# An Antibody Fv Against a Bacterial Adenosylmethionine Decarboxylase

An aspartate in a short loop between helical segments marked this site on a bacterial adenosylmethionine decarboxylase. Around it lay a largely acidic surface, interrupted by leucines and a few basic side chains. All structures and outcomes described here came from a computational model, and they remain predictions untested by experiment.

Target sequence: MGVKKPEFGFGVHLMMDGYGCHRDLLEDIGLIYNFLDEYPAAMDMTKIMPPYVFRYNGAVPEDWGISGFVLIAESHISIHTFPEKLYLSVDIFSCKPFDVDKAVEAIRDQFQIKKYEMNVLDRGQEFPNTLSASAQVVRMDRSLRQRTR

Starting antibody: VH: DVQLQESGPSLVKPSQTLSLTCSVTGDSLSKNVQSWIRKFPGNRLEYMGYVLSNGKTGYNPSLKSRISITRDTSKNQYYLDLNSVTTEDTATYYCANFNLRYWGQGTLVTVSA VL: DIVLTQSPATLSVTPGNSVSLSCRASQSIDDFLHWYQQKSHESPRLLIKAASTLFSGIPSRFSGSGSGTDFTLSINSVETEDFGMYFCQQNYDDLYTFGGGTKLEIK

The two are predicted to dock like this:
């Protein structure tokens, strides 16, 4: 049984910050590539590209790490690590519903995160999920302009 | 799905090197990081160490002077070498992924003159 | 080293009854405690991760609880296939350690 889409709303953005991670896991570019390559399927999401993963260097020597992302049909997943600081950040933005708690637990398990914080936002609240909803947004915009004059 | 299989000799003489191979098939997440664990007679389990996809290792301090874990990415094989063995190294040896979700079948290695 | 102490060492039970197995850590390990089952001639199988999360494919009669230093694995209505060894394991620090095990056997 499929989930009925609301008339409006694009999707959910999970932002996760992890602390006290296992340093060796945060340094492993291949491990991070494979996580981004395989995890979308675990969320029943479809990649539209191979992951792009690279080492980066920040403004100070200890602010180096691994950065990567993968685009999915539903939007994206990104990750940034700071191995010297035992820190990572993960973004998951998707128009397809997903279980946020399960996602957080999977990421905690993958990187052995001891402490984390998370934020979840609904994005694109006026995004029309049908063509009829799109026409409705346009008419409402014209109405609002007339009123605010 | 992930499959892990240990192979190597079942009998090793004291002072020799115990050498085992772990062959891994399945998804790439399970192929990135391999651990070795051993189970002594009497059911005590000991984590031995790991190797990451980039070759970095972490070893149990009690084994640090004797252990080497390596990999051959072209063969999807991971190797355990334990030097200078004694009868106290008699155990069933397992390979597993880093999170210990998937384990091989185990191989009994006896150290005996 | 973080020491995990399991009790009892052996637990005899009639199928259909419920049991609880204890694991105590020598220091707080938050929820970084995992439970494994090992039957005769088999390799260990993960049952519960992170103290209370049931691993995929594991029957719901298994459950885990606890945090910090005291952890419990519960089996509701033990079945004949459940007999074997049970181990707890921690990954709070880089040196993983295991408990000494609890043998679950038929009464």
């Amino acid at each position: 049984m499929g989930v009925k889409k609301p008339e409006f709303g694009f999707g959910v953005h999970l932002m996760m910050d992890g602390y006290g991670c296992h340093r060796d896991l945060l340094e492993d570019i291949g491990l991070i590539y494979n996580f981004l390559d395989e995890y979308p399927a675990a969320m029943d999401m479809t990649k539209i590209m191979p992951p792009y993963v690279f080492r980066y260097n920040g403004a100070v020597p200890e602010d180096w790490g691994i950065s990567g992302f993968v685009l999915i049909a539903e939007s994206h997943i990104s990750i940034h690590t700071f191995p010297e600081k035992l820190y990572l950040s993960v973004d998951i933005f998707s128009c397809k519903p997903f279980d946020v708690d399960k996602a957080v637990e999977a990421i905690r398990d993958q990187f052995q995160i001891k402490k984390y914080e998370m934020n979840v936002l609904d994005r694109g609240q006026e995004f029309p999920n049908t063509l009829s909803a799109s026409a409705q947004v346009v008419r409402m915009d014209r109405s609002l302009r007339q009123r605010t004059r | 799905d992930v499959q892990l299989q240990e192979s190597g000799p079942s009998l090793v003489k004291p002072s020799q090197t115990l050498s085992l191979t772990c062959s891994v098939t399945g998804d790439s997440l399970s192929k990135n990081v391999q651990s070795w664990i051993r189970k002594f007679p009497g059911n005590r389990l000991e984590y031995m160490g790991y190797v990451l996809s980039n070759g970095k290792t972490g070893y149990n301090p009690s084994l640090k002077s004797r252990i080497s874990i390596t990999r051959d990415t072209s063969k999807n094989q991971y190797y355990l070498d334990l030097n200078s063995v004694t009868t106290e190294d008699t155990a069933t040896y397992y390979c597993a992924n880093f999170n210990l979700r998937y384990w091989g079948q185990g191989t009994l290695v006896t150290v005996s003159a | 080293d973080i020491v995990l102490t399991q009790s009892p060492a052996t637990l005899s039970v009639t199928p259909g009854n419920s049991v609880s197995l204890s694991c105590r850590a020598s220091q707080s390990i938050d929820d970084f405690l995992h439970w494994y089952q090992q039957k005769s001639h088999e390799s260990p199988r993960l049952l519960i991760k992170a103290a209370s999360t049931l691993f995929s494919g594991i029957p719901s009669r298994f459950s885990g609880s606890g945090s910090g230093t005291d952890f419990t694995l519960s089996i509701n209505s033990v079945e004949t296939e459940d007999f074997g060894m049970y181990f707890c394991q921690q990954n709070y620090d880089d040196l993983y350690t295991f408990g000494g095990g609890t043998k679950l056997e038929i009464k």

H: and L: mark the antibody's heavy and light chains, and target residues have no prefix. Numbering is sequential along each chain. Each variant was built on and compared with the parent, the best design up to that point.

## The heavy-chain loops and the D24–E38 surface

The substitution H:L52D, in CDR-H2, was predicted to be strongly deleterious. The leucine had rested against D24 and the loop aspartate, D28, whereas the variant could not be placed reliably on the target. A new carboxylate beside these acids would probably have been repelled.

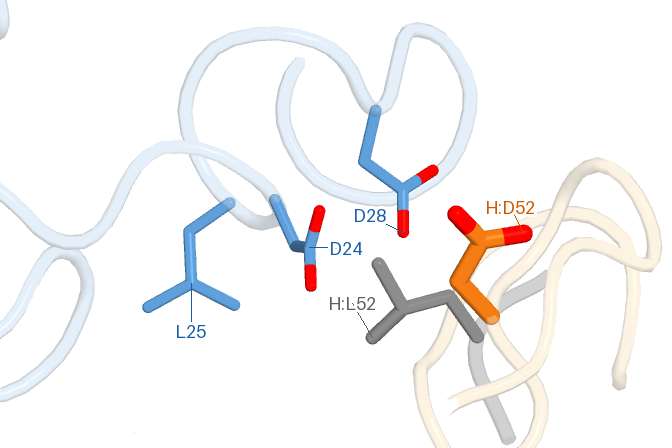
H:L52D beside D24, L25 and D28, with the old side chain gray, the new one orange and the target's residues blue. Throughout, dashed lines are the polar contacts of just the one model drawn; the text goes by what most predictions agree on, which may be fewer bonds.

Predicted binding improved with H:S53T at the neighboring position. Serine had hydrogen-bonded to D28 through both backbone and side chain. Threonine kept that arrangement and also packed against G30, plausibly because its extra methyl group fitted the space beside the glycine. Elsewhere, the H:N54 backbone bonded to D28 and L:K49 paired with E105, while H:S28 lost its backbone bond to E38. This variant became the parent.

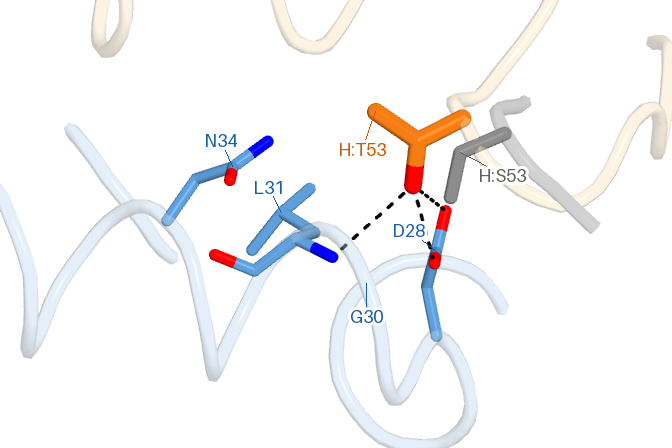
H:S53T with D28, G30, L31 and N34.

Combining H:N32G in CDR-H1 with L:Y96K in CDR-L3 sharply reduced predicted binding. In the parent, the asparagine had packed against and hydrogen-bonded to N34, and the tyrosine had bonded to Q112. The variant had no dependable binding geometry. Loss of either polar partner could have mattered, as could the flexibility of glycine.

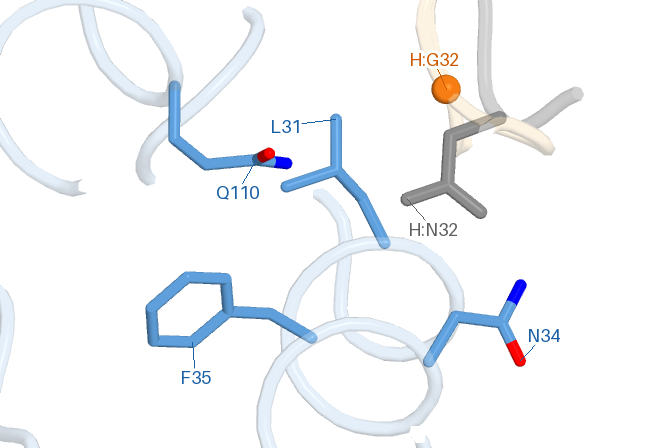
H:N32G, laid onto the parent's pose, with L31, N34, F35 and Q110.

H:L52F, made together with H:N99P in CDR-H3, was predicted to be highly deleterious. The leucine had contacted D24 and the asparagine had bonded to the backbone of D109, but the model found no convincing placement for the variant. Phenylalanine may have been too bulky, or proline, which cannot donate a hydrogen bond, may have distorted its loop.

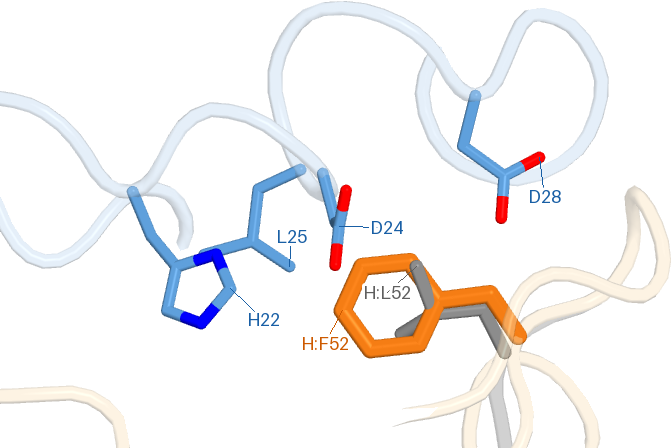
H:L52F with H22, D24, L25 and D28.

The pairing of H:N32R and H:L52T was predicted to be beneficial. Arginine exchanged the asparagine's contacts with N34 for a salt bridge to E38. The smaller threonine only grazed D24 and D28, where leucine had packed against D24. H:K31 also engaged N34 and formed its own salt bridge to E38, while H:L29 stopped packing against F35 and E38, and H:N54 lost its backbone bond to D28. Better charge matching at E38 was a plausible explanation, although neither substitution was tested alone. Both were carried forward.

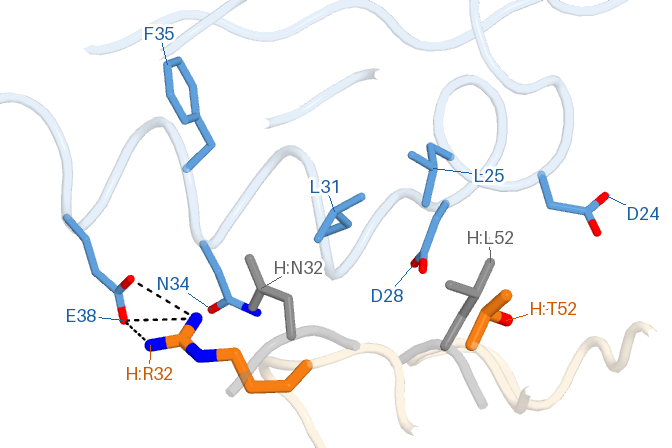
H:N32R and H:L52T with D24, D28, N34 and E38.

## The light chain at K114

With L:Y92R in CDR-L3, predicted binding was reduced. Arginine retained the tyrosine's backbone hydrogen bond and packing with K114, so the local contacts did not explain the result. A positive charge next to that lysine may have been unfavorable. A hydrogen bond from H:N54 to D28 also disappeared.

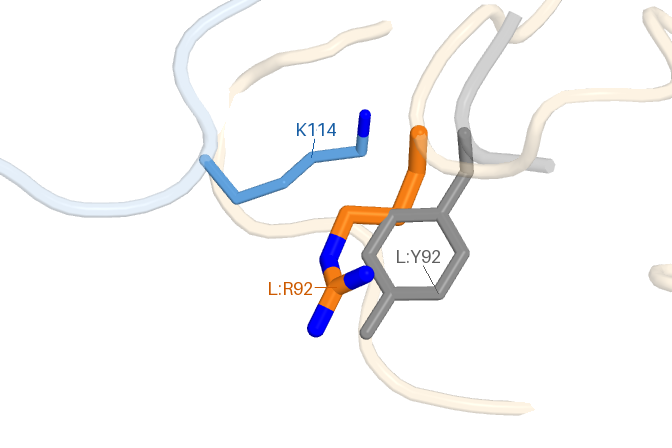
L:Y92R beside K114.

L:F32Q, in CDR-L1, was predicted to be neutral, and the parent was retained. Glutamine lay against K114 as phenylalanine had, suggesting that this contact did not require a ring. The H:N54 bond to D28 was lost here too, evidently at little cost.

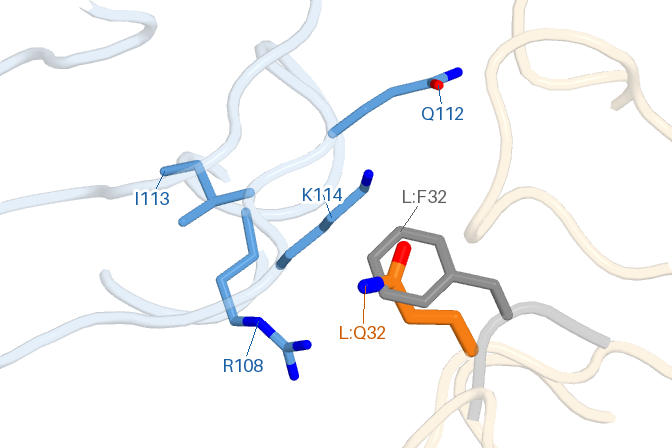
L:F32Q with R108, Q112, I113 and K114.

## The D28 loop and the helix bearing D109

Predicted binding fell steeply with H:T53F. Threonine had fitted against D28, G30 and L31, hydrogen-bonding to D28 and the L31 backbone. With phenylalanine, no reliable complex emerged. The ring lacked the hydroxyl shared by serine and threonine, and it was probably too large for this niche.

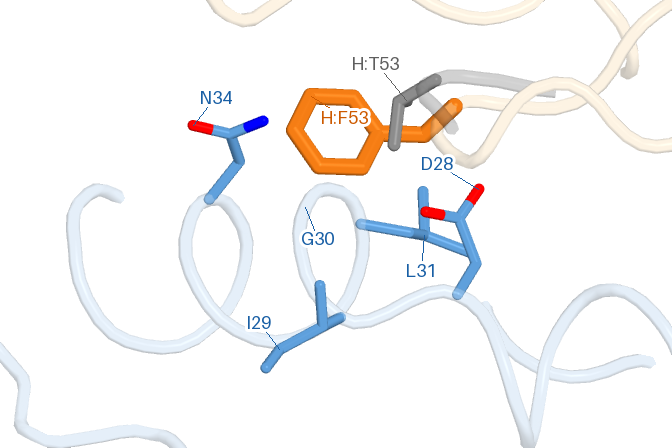
H:T53F, laid onto the parent's pose, with D28, G30, L31 and N34.

H:R101W, in CDR-H3, improved predicted binding. Arginine had formed a salt bridge with D109, and tryptophan packed against that residue instead. Nearby, H:N99 gained hydrogen bonds to the D109 backbone and Q112. The broad indole may have steadied the loop against the helix, outweighing the lost charge pair. The variant became the new parent.

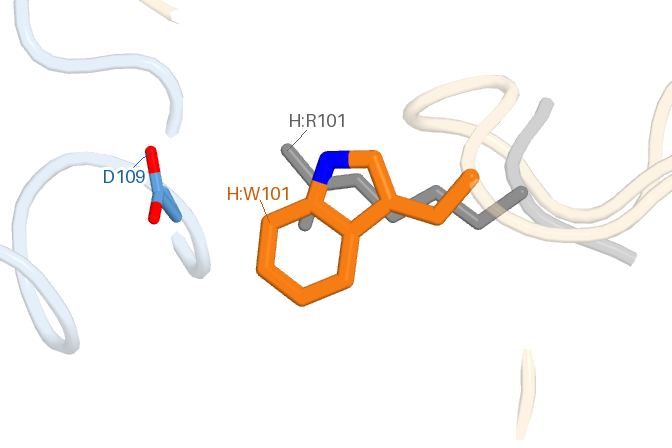
H:R101W beside D109.

## The contacts around D24 and E38

Together, H:R32Y and H:Y50K were predicted to be severely deleterious. Tyrosine at H:32 packed against N34 and hydrogen-bonded to E38, but the salt bridges to E38 from both this position and H:K31 were gone. Lysine at H:50, in CDR-H2, formed a salt bridge with D24 in place of the tyrosine's hydrogen bond, yet lost the packing against H22. H:F98 also left H22 and gained contact with Q110. The new charge pair apparently could not offset these losses, though the cost could not be assigned to either substitution.

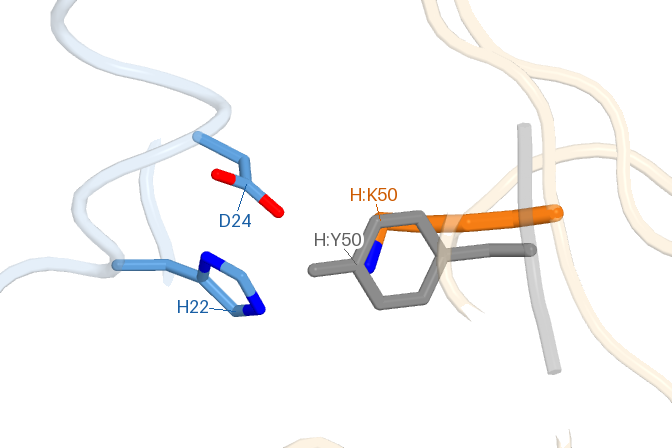
H:Y50K with H22 and D24.

Restoring leucine with H:T52L, alongside L:Y96W, reduced predicted binding. Leucine packed against D24 and L25, making more contact than threonine had. Tryptophan lay against Q112 without the tyrosine's hydrogen bond. Although H:N54 regained contact with D28, both H:K31 and H:R32 lost their salt bridges to E38. The lost polar interactions may have outweighed the added packing, but the two substitutions were not separated.

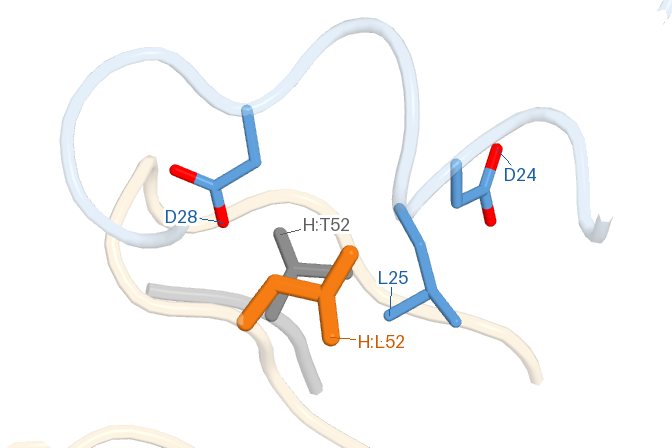
H:T52L with D24, L25 and D28.

## The margins of the interface

H:L29I, in CDR-H1, left predicted binding essentially unchanged and was not adopted. Neither leucine nor isoleucine touched the target consistently in this background, so the change in branching probably had little to act on.

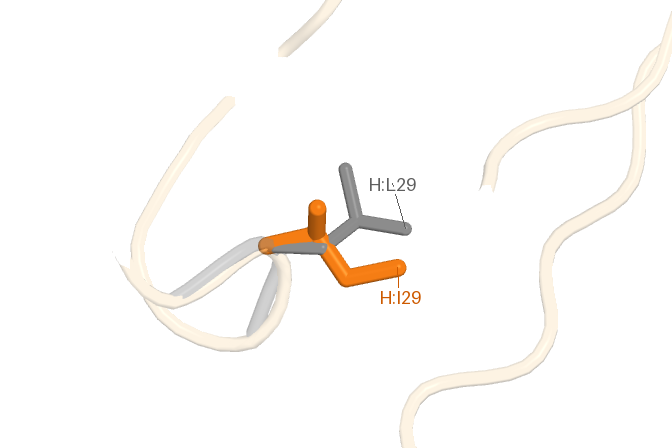
H:L29I, with no target residue close enough to be drawn.

The substitution H:W101N was predicted to be deleterious. Asparagine made no lasting target contact where tryptophan had covered D109. H:N99 shifted its hydrogen bond from the backbone of D109 to the side chain, and L:K49 lost its packing and salt bridge with E105. Together with the arginine comparison, this suggested that a large, flat side chain at H:101 supported the surrounding contacts.

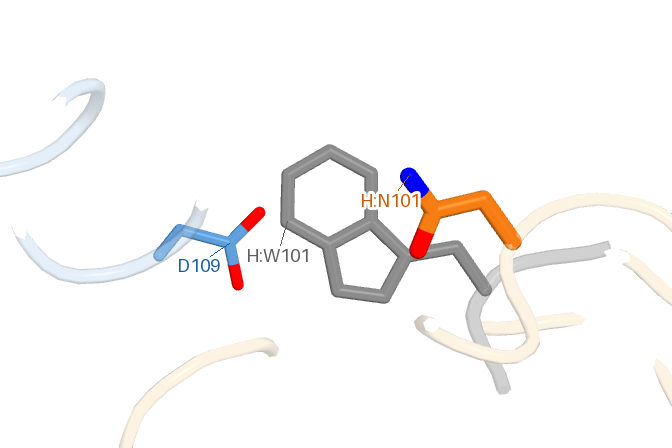
H:W101N beside D109.

For L:D94E in CDR-L3, the prediction was neutral. The longer glutamate packed against H22, which aspartate had only brushed, and H:T53 gained contact with G30. These additions brought no clear advantage, so aspartate stayed.

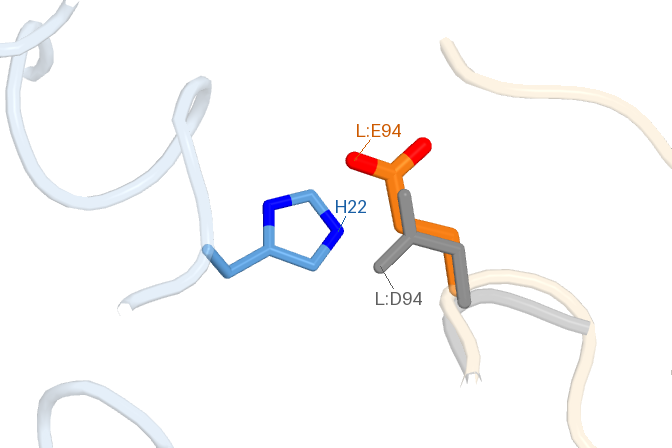
L:D94E beside H22.

Predicted binding was about the same with L:F32L, which was not carried forward. Leucine kept the contact with K114 but lacked phenylalanine's contact with I113. As with glutamine, the ring appeared dispensable.

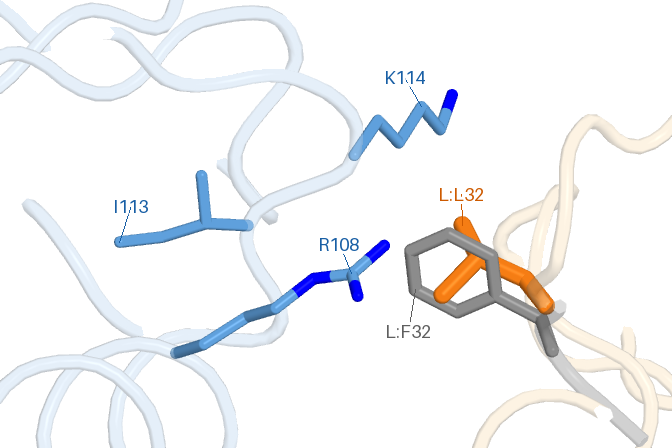
L:F32L with R108, I113 and K114.

## The assembled interface

The best design carried H:N32R, H:L52T, H:S53T and H:R101W. Its predicted binding was greatly improved over that of the starting antibody, and its interface was modelled with confidence.

Final antibody: VH: DVQLQESGPSLVKPSQTLSLTCSVTGDSLSKRVQSWIRKFPGNRLEYMGYVTTNGKTGYNPSLKSRISITRDTSKNQYYLDLNSVTTEDTATYYCANFNLWYWGQGTLVTVSA VL: DIVLTQSPATLSVTPGNSVSLSCRASQSIDDFLHWYQQKSHESPRLLIKAASTLFSGIPSRFSGSGSGTDFTLSINSVETEDFGMYFCQQNYDDLYTFGGGTKLEIK

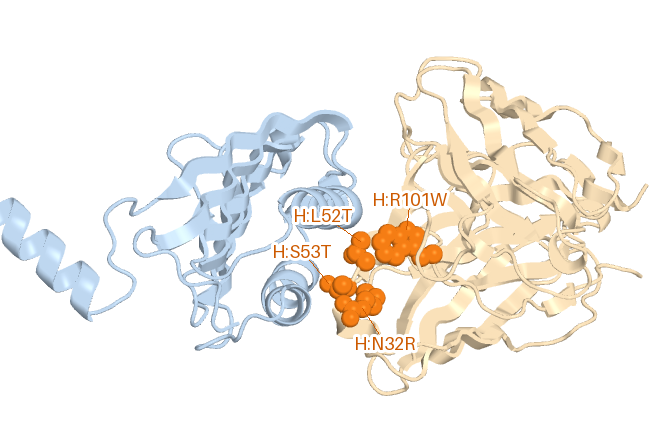
The final complex, with the target pale blue, the antibody pale orange and the side chains that differ from the start as orange spheres.

The predictions favored a small hydroxyl-bearing residue at H:53, preferably threonine, against D28 and L31, and a broad aromatic at H:101 over D109. They also favored positive charge toward E38 from H:K31 and H:R32 with a small neutral residue at H:52, although the changes at H:32 and H:52 were supported only in combination.

The rest of the modelled interface rested on aromatic packing by H:Y50 and H:F98 around H22, hydrogen bonds from H:N99 and L:Y96 to Q112, and L:Y92 against K114. Salt bridges joined H:K56 to D24 and E27, L:K49 to E105 and D109, and L:D31 to R108. H:29, L:32 and L:94 tolerated the replacements tried.

The predictions argued against an acid at H:52, a bulky ring at H:53, arginine at L:92 and a short polar side chain at H:101. Even on this acidic surface, they favored a salt bridge only where it did not come at the expense of good packing and hydrogen bonds.